Scientist: How does a helical binder grip a site where glycines leave backbone exposed and hydrophobic side chains lie among acidic ones? The target is a SpoVT-AbrB domain-containing protein from Planctomycetota.

Its sequence is: MRYIEMTGHALMSIVEPGEVPPEQIQRAGLTEGCLVRVNEQGDIEVRRHDRWELIGGLVGGFGPRAERASGRTWA

The starting minibinder, of 86 residues, is: SLAEAMKTAEQVLDHVDDALDELENQPDPDEDIENFKELLNEEAAEVKELMKAEDVENLTAMLKILKMSAISALIHIQDREIAAAQ

Backbone model:
Amino acid sequence: MRYIEMTGHALMSIVEPGEVPPEQIQRAGLTEGCLVRVNEQGDIEVRRHDRWELIGGLVGGFGPRAERASGRTWA
Amino acid sequence: SLAEAMKTAEQVLDHVDDALDELENQPDPDEDIENFKELLNEEAAEVKELMKAEDVENLTAMLKILKMSAISALIHIQDREIAAAQ
């Protein structure tokens, strides 16, 4: 499965209401410079010390949003 | 547009089916597991009704709610697995 990696700050610039549970914004530290990734299904994961953890999901039209925010293409 | 909303609905409903399968496969289901099963089925049924009605605005809003509910269910499963692994 392909992923796009980005900072939590970049992710917050593209998320819409309801795509990340509010408690996950705080738990993941999205405003504090974490590493996240988005997969081809729109699932959002944050990098922990030893694993990727699910924190939310983008809905609809997310491919171009993720590419724009990250400066990357789906690899 | 209606076409985009319908495509998004198919993707979200497929994800919900996967989440329901994972919920069904959980050992020793707690009350939250059972509540998530009920919630996802109820919200998916509403999405299907909005698709029939071609109510693009309400369908789009309900798809975000349903996706959030599916993600919350999967996070609960993830938290259970982390706690079990200690």

Colleague: It has to cover nonpolar surface while satisfying nearby polar groups. Initially the binder's third helix lies along target L54 to G57, with flanking salt bridges. Every structure and binding change here is computed from modelled interfaces, not measured.

Scientist: What comes of the substitutions M68→A and I75→L in that helix?

Colleague: The pair is inferior by the score, so the start remains the working design. M68 covers target G18 and P21, and I75 meets target Q24, L54 and I55. The variant has no reliable placement, and neither substitution can be blamed alone.

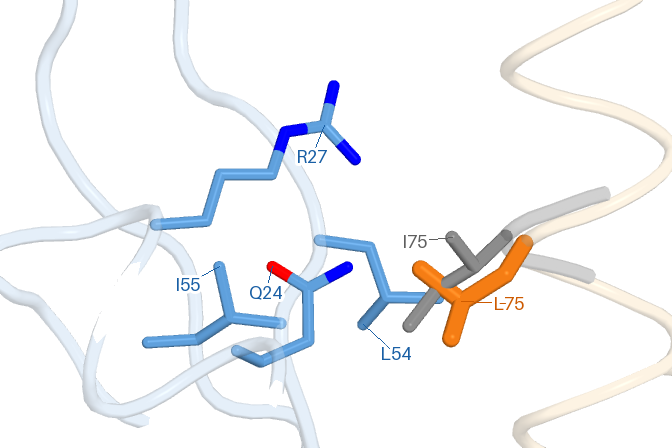
Binder I75→L, with the old side chain gray, the new one orange, and target Q24, R27, L54 and I55 blue. These views use one predicted model apiece and draw its polar contacts as dashes; the text goes by what most predictions agree on, which may be fewer bonds.

Scientist: And K67→Q with I82→L, on the same helix?

Colleague: Predicted affinity is essentially unchanged, and neither is kept. Q67 trades lysine's salt bridge to target D43 and hydrogen bond to Q41 for a bond to the G57 backbone, perhaps an even exchange. Either residue at 82 touches target R51.

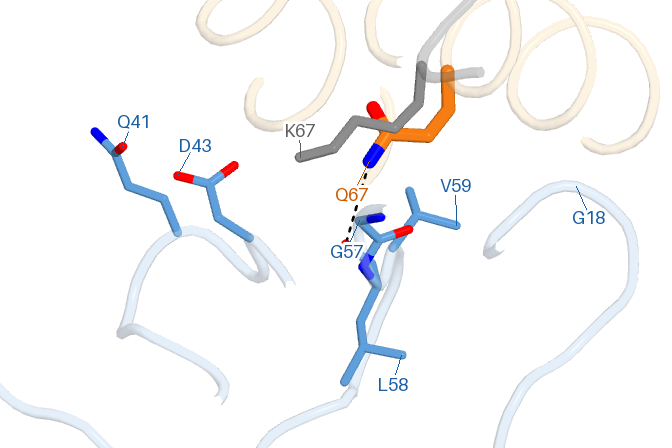
Binder K67→Q beside target Q41, D43, G57 and V59.

Scientist: What about I71→F alone?

Colleague: Predicted affinity falls, so I71 stays. It rests against target L54, G56 and G57 at the centre of the site. With phenylalanine the binder cannot be confidently placed, leaving the cause unclear.

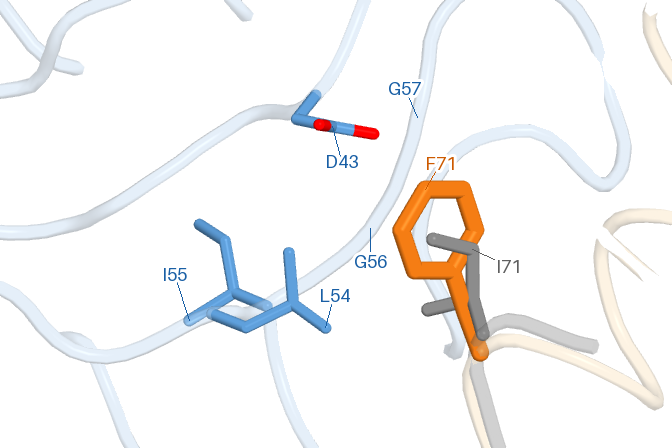
Binder I71→F near target D43, L54, G56 and G57.

Scientist: Suppose a step combines K64→P, I71→Y and I82→T.

Colleague: That is superior by the score and becomes the working design. Y71 covers target P21, G56 and G57 and hydrogen-bonds to D43. P64 rests on target P17, replacing a salt bridge to E16, while T82 lets go of target R51. The binder shifts, and its K67 switches from target D43 to E16 and E19. Tyrosine's hydroxyl may supply what phenylalanine lacks, but this step cannot apportion credit.

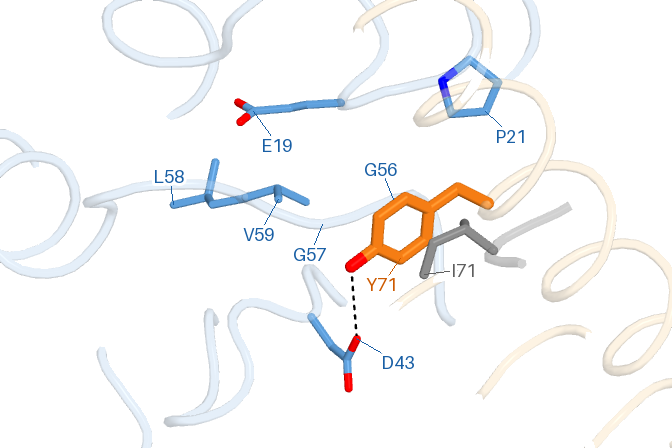
Binder I71→Y among target P21, D43, G56 and G57.

Scientist: How do K67→W and M68→A fare?

Colleague: Predicted affinity rises, and both carry forward. W67 gives up lysine's salt bridges but spreads over target E19 and G57 to V59, bonding to the G57 backbone. A68 still touches target G18, though not P21 or P22. Binder Q11, in the first helix, gains a bond to the target's G60 backbone. Broader packing plausibly repays the lost charge pairs.

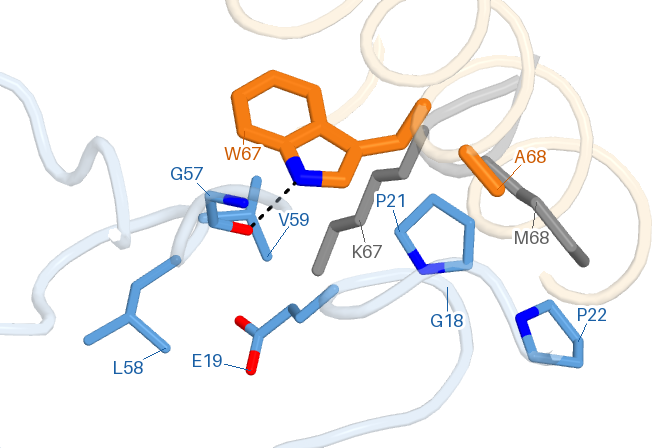
Binder K67→W and M68→A with target G18, E19, P21, G57 and V59.

Scientist: What happens with P64→K, W67→K and Y71→I?

Colleague: They are predicted to be very damaging and are dropped. The lysines regain their salt bridges to target E16 and D43, but the Y71 and Q11 hydrogen bonds vanish, as does packing on target P17 and G18. Those charge pairs apparently cannot compensate.

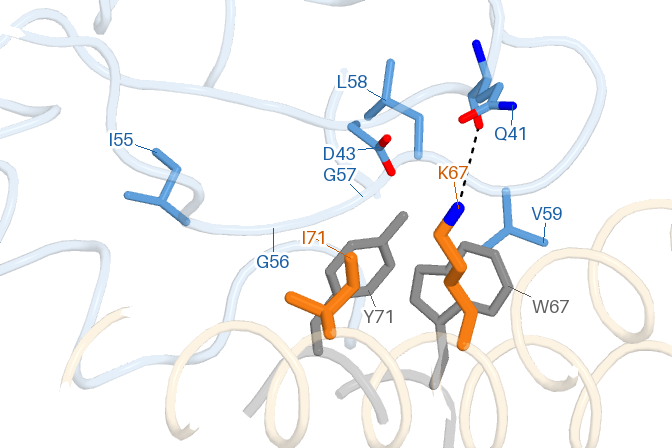
Binder W67→K and Y71→I near target Q41, D43, G57 and V59.

Scientist: And Q11→F, I75→L and D79→M?

Colleague: Predicted affinity falls steeply, so none is retained. No trustworthy complex emerges. The new side chains cannot reproduce Q11's bond to target G60 or D79's salt bridge to target R27, though reshaping position 75 may also matter.

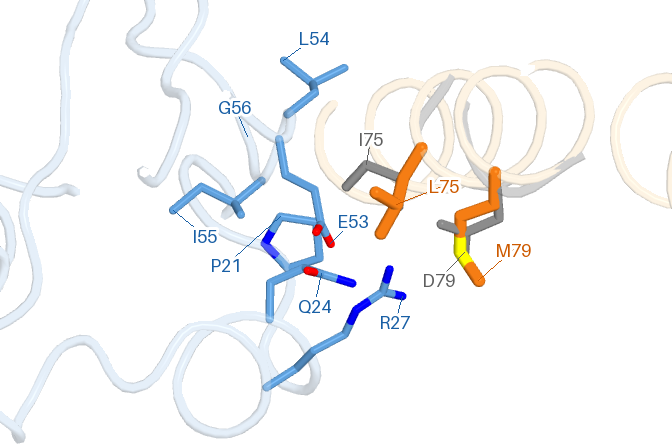
Binder I75→L and D79→M, overlaid on the earlier pose, with target Q24, R27, E53 and L54.

Scientist: What does W67→I do?

Colleague: It is predicted to be advantageous and joins the working design. I67 sits against target G18 and V59, without tryptophan's backbone bond. Meanwhile binder T8 reaches target V59 and G60, and binder V12 also meets V59. The smaller side chain may let the first helix settle closer.

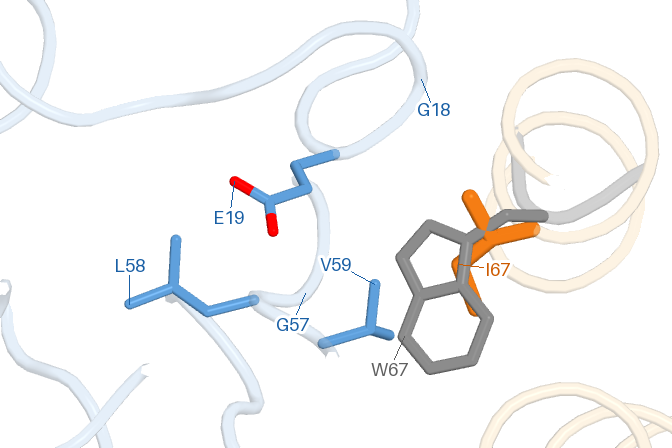
Binder W67→I beside target G18, E19, G57 and V59.

Scientist: How about Y71→F with I75→L?

Colleague: That variant is far inferior by the score and is set aside. Its placement is uncertain. Phenylalanine lacks the hydroxyl that bonds to target D43, and leucine branches differently from the isoleucine fitted against target L54 and I55. Either could be responsible.

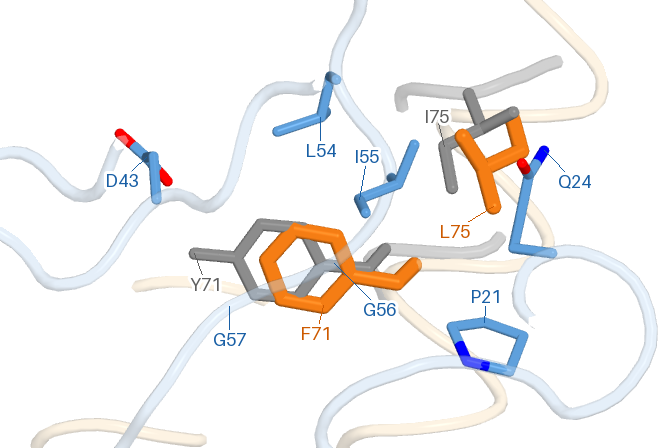
Binder Y71→F and I75→L with target Q24, D43, L54 and I55.

Scientist: And H15→Q, in the first helix?

Colleague: Predicted affinity falls, so H15 remains. Histidine only grazes target Q41, D43 and V59, whereas glutamine hydrogen-bonds to D43. The contacts don't explain the loss, and an extra bond evidently guarantees nothing.

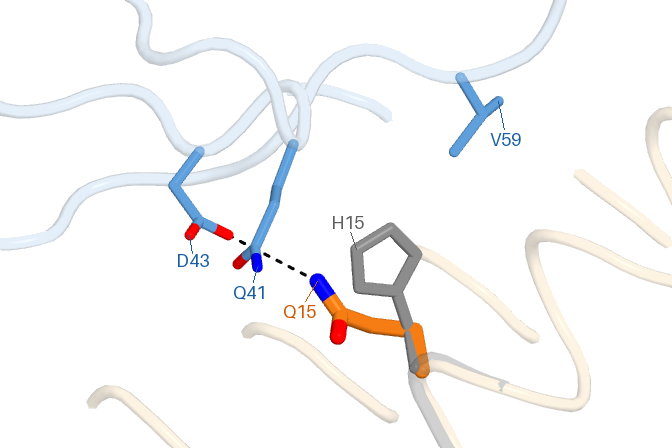
Binder H15→Q near target Q41, D43 and V59.

Scientist: What about L74→F, in the third helix?

Colleague: It is inferior by the score, and leucine stays. Both side chains lean on target L54, so the ring adds bulk without finding another partner and perhaps fits less comfortably.

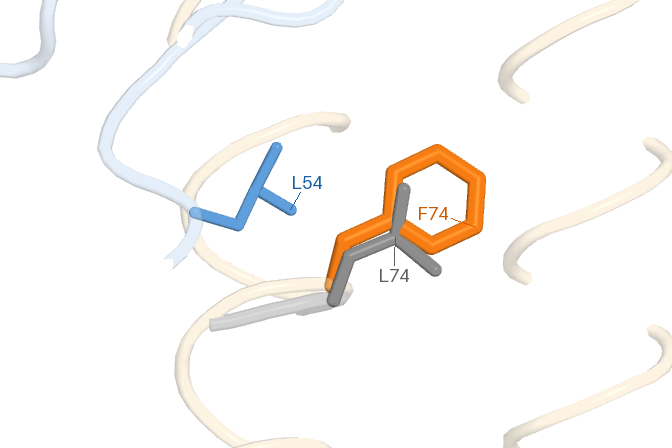
Binder L74→F beside target L54.

Scientist: Take V12→K, Q78→N and D79→Q together.

Colleague: This step is predicted to be severely damaging and is discarded. No dependable arrangement is found, but each substitution is suspect. Lysine puts charge where valine meets target V59, asparagine shortens the side chain that bonds to the target's L54 backbone, and glutamine removes the charge paired with target R27.

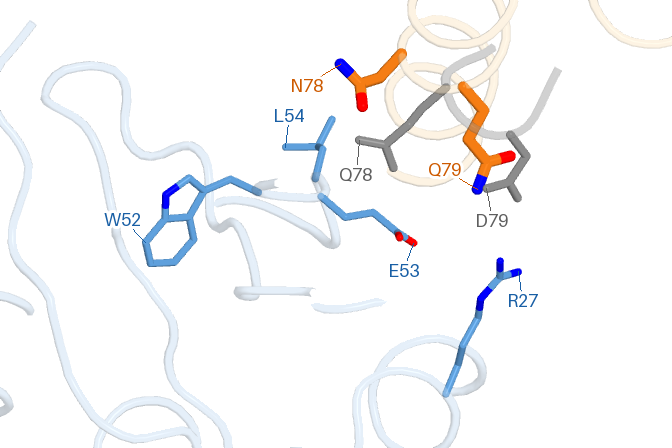
Binder Q78→N and D79→Q with target R27, E53 and L54.

Scientist: What follows from I75→D alone?

Colleague: Predicted affinity falls sharply, so I75 is kept. The variant finds no convincing position. A carboxylate is probably costly to strip of water where isoleucine nestles against target L54 and I55.

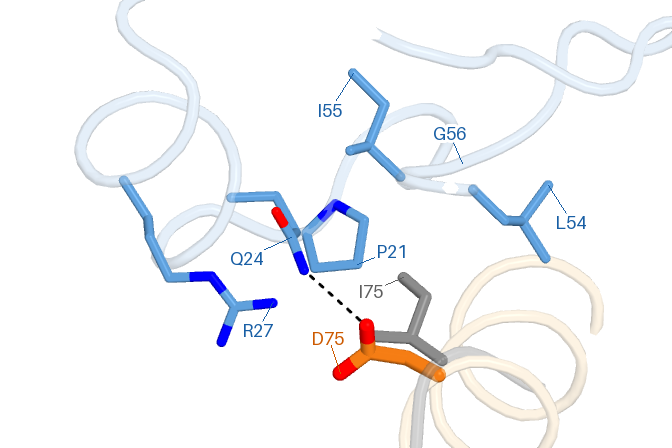
Binder I75→D among target Q24, R27, L54 and I55.

Scientist: And Q78→K with D79→H?

Colleague: By the score the pair is greatly inferior, and it goes no further. The bond to the target's L54 backbone and the salt bridge to R27 give way to glancing contacts. Binder T8 also leaves target V59 and G60. A new bond from binder S72 to target E23 seems insufficient repayment.

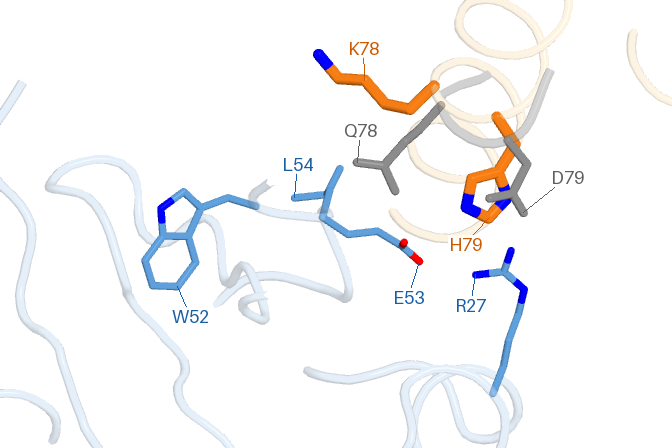
Binder Q78→K and D79→H near target R27, E53 and L54.

Scientist: What of E54→G, in a binder loop, with P64→K and Y71→I?

Colleague: The combination is predicted to be highly damaging and is not adopted. Its binding geometry is unresolved. Binder E54 has no consistent target partner, so suspicion falls on losing P64's packing and Y71's bond to target D43, although glycine could also loosen the loop.

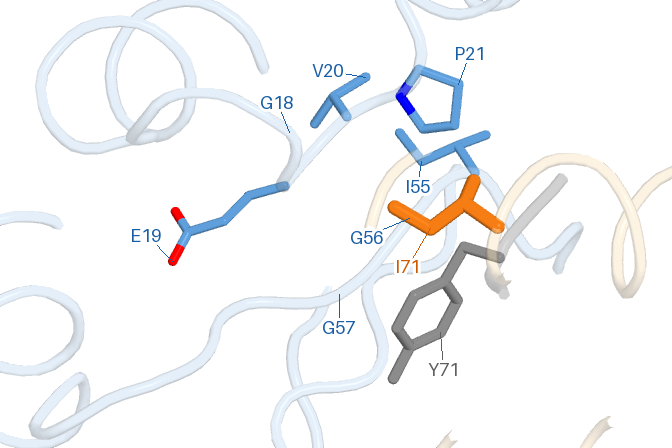
Binder Y71→I, overlaid on the earlier pose, with target P21, I55, G56 and G57.

Scientist: How does Y71→E fare by itself?

Colleague: There is a large fall in predicted affinity, and tyrosine stays. No credible complex appears. Glutamate removes the ring covering target G56 and G57 and would bring negative charge near D43, probably replacing a hydrogen bond with repulsion.

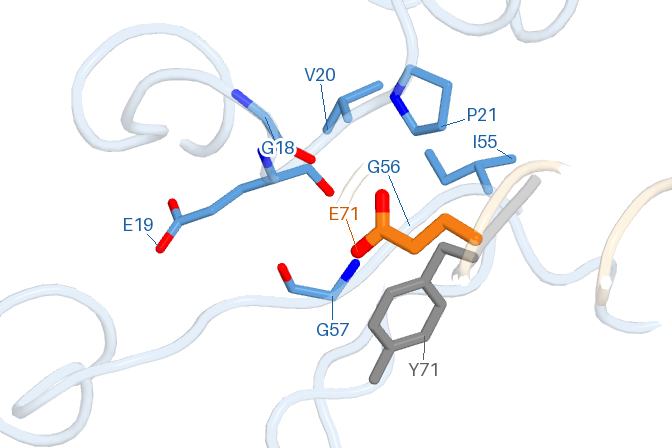
Binder Y71→E, overlaid on the earlier pose, with target E19, P21, G56 and G57.

Scientist: And Y71→Q with I75→T?

Colleague: That is far inferior by the score, leaving the working design unchanged. The binder docks differently: Q71 bonds to the backbone of target Y3 and E5, and T75 merely brushes target R2. Smaller polar residues seem unable to hold the original patch.

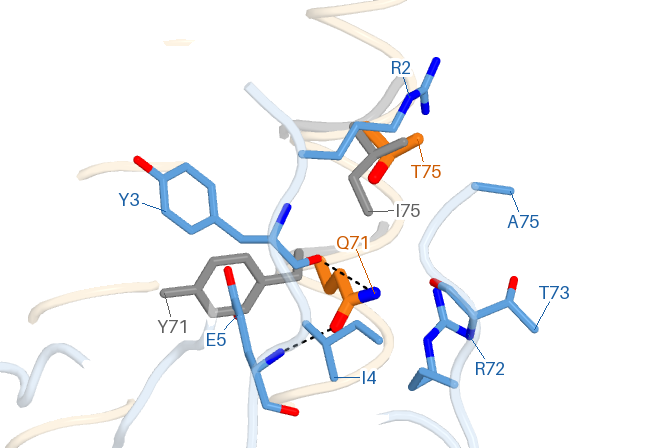
Binder Y71→Q and I75→T, with the old binder overlaid on the new pose, near target R2, Y3, E5 and R72.

Scientist: Which design comes out best overall?

Colleague: The one carrying K64→P, K67→I, M68→A, I71→Y and I82→T. It is far superior to the start by the score, with a confidently modelled interface.

Its sequence is: SLAEAMKTAEQVLDHVDDALDELENQPDPDEDIENFKELLNEEAAEVKELMKAEDVENLTAMLPILIASAYSALIHIQDRETAAAQ

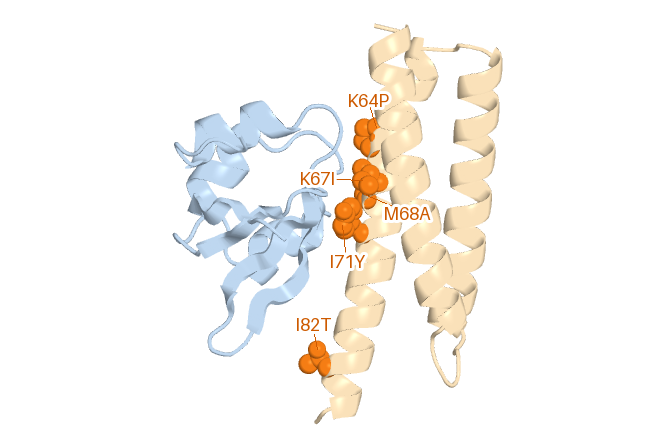
The final complex, with the target pale blue, the binder pale orange and side chains differing from the start as orange spheres.

Scientist: So what does this target want from a binder?

Colleague: The predictions favor tyrosine at 71, its ring over target G56 and G57 and its hydroxyl reaching D43, with aliphatic L74 and I75 around target L54. At one end, they favor compact P64, I67 and A68 against the target's loops, with binder T8, Q11 and V12 engaging target V59 and G60. At the other, they favor Q78 for the target's L54 backbone and acidic D79 for target R27. Of these positions, only 67, 71, 74 and 75 have support from single substitutions. The predictions argue against negative charge at 71 or 75, extra bulk at 74, tryptophan in place of isoleucine at 67, glutamine at 15, and replacing Q78 and D79 together.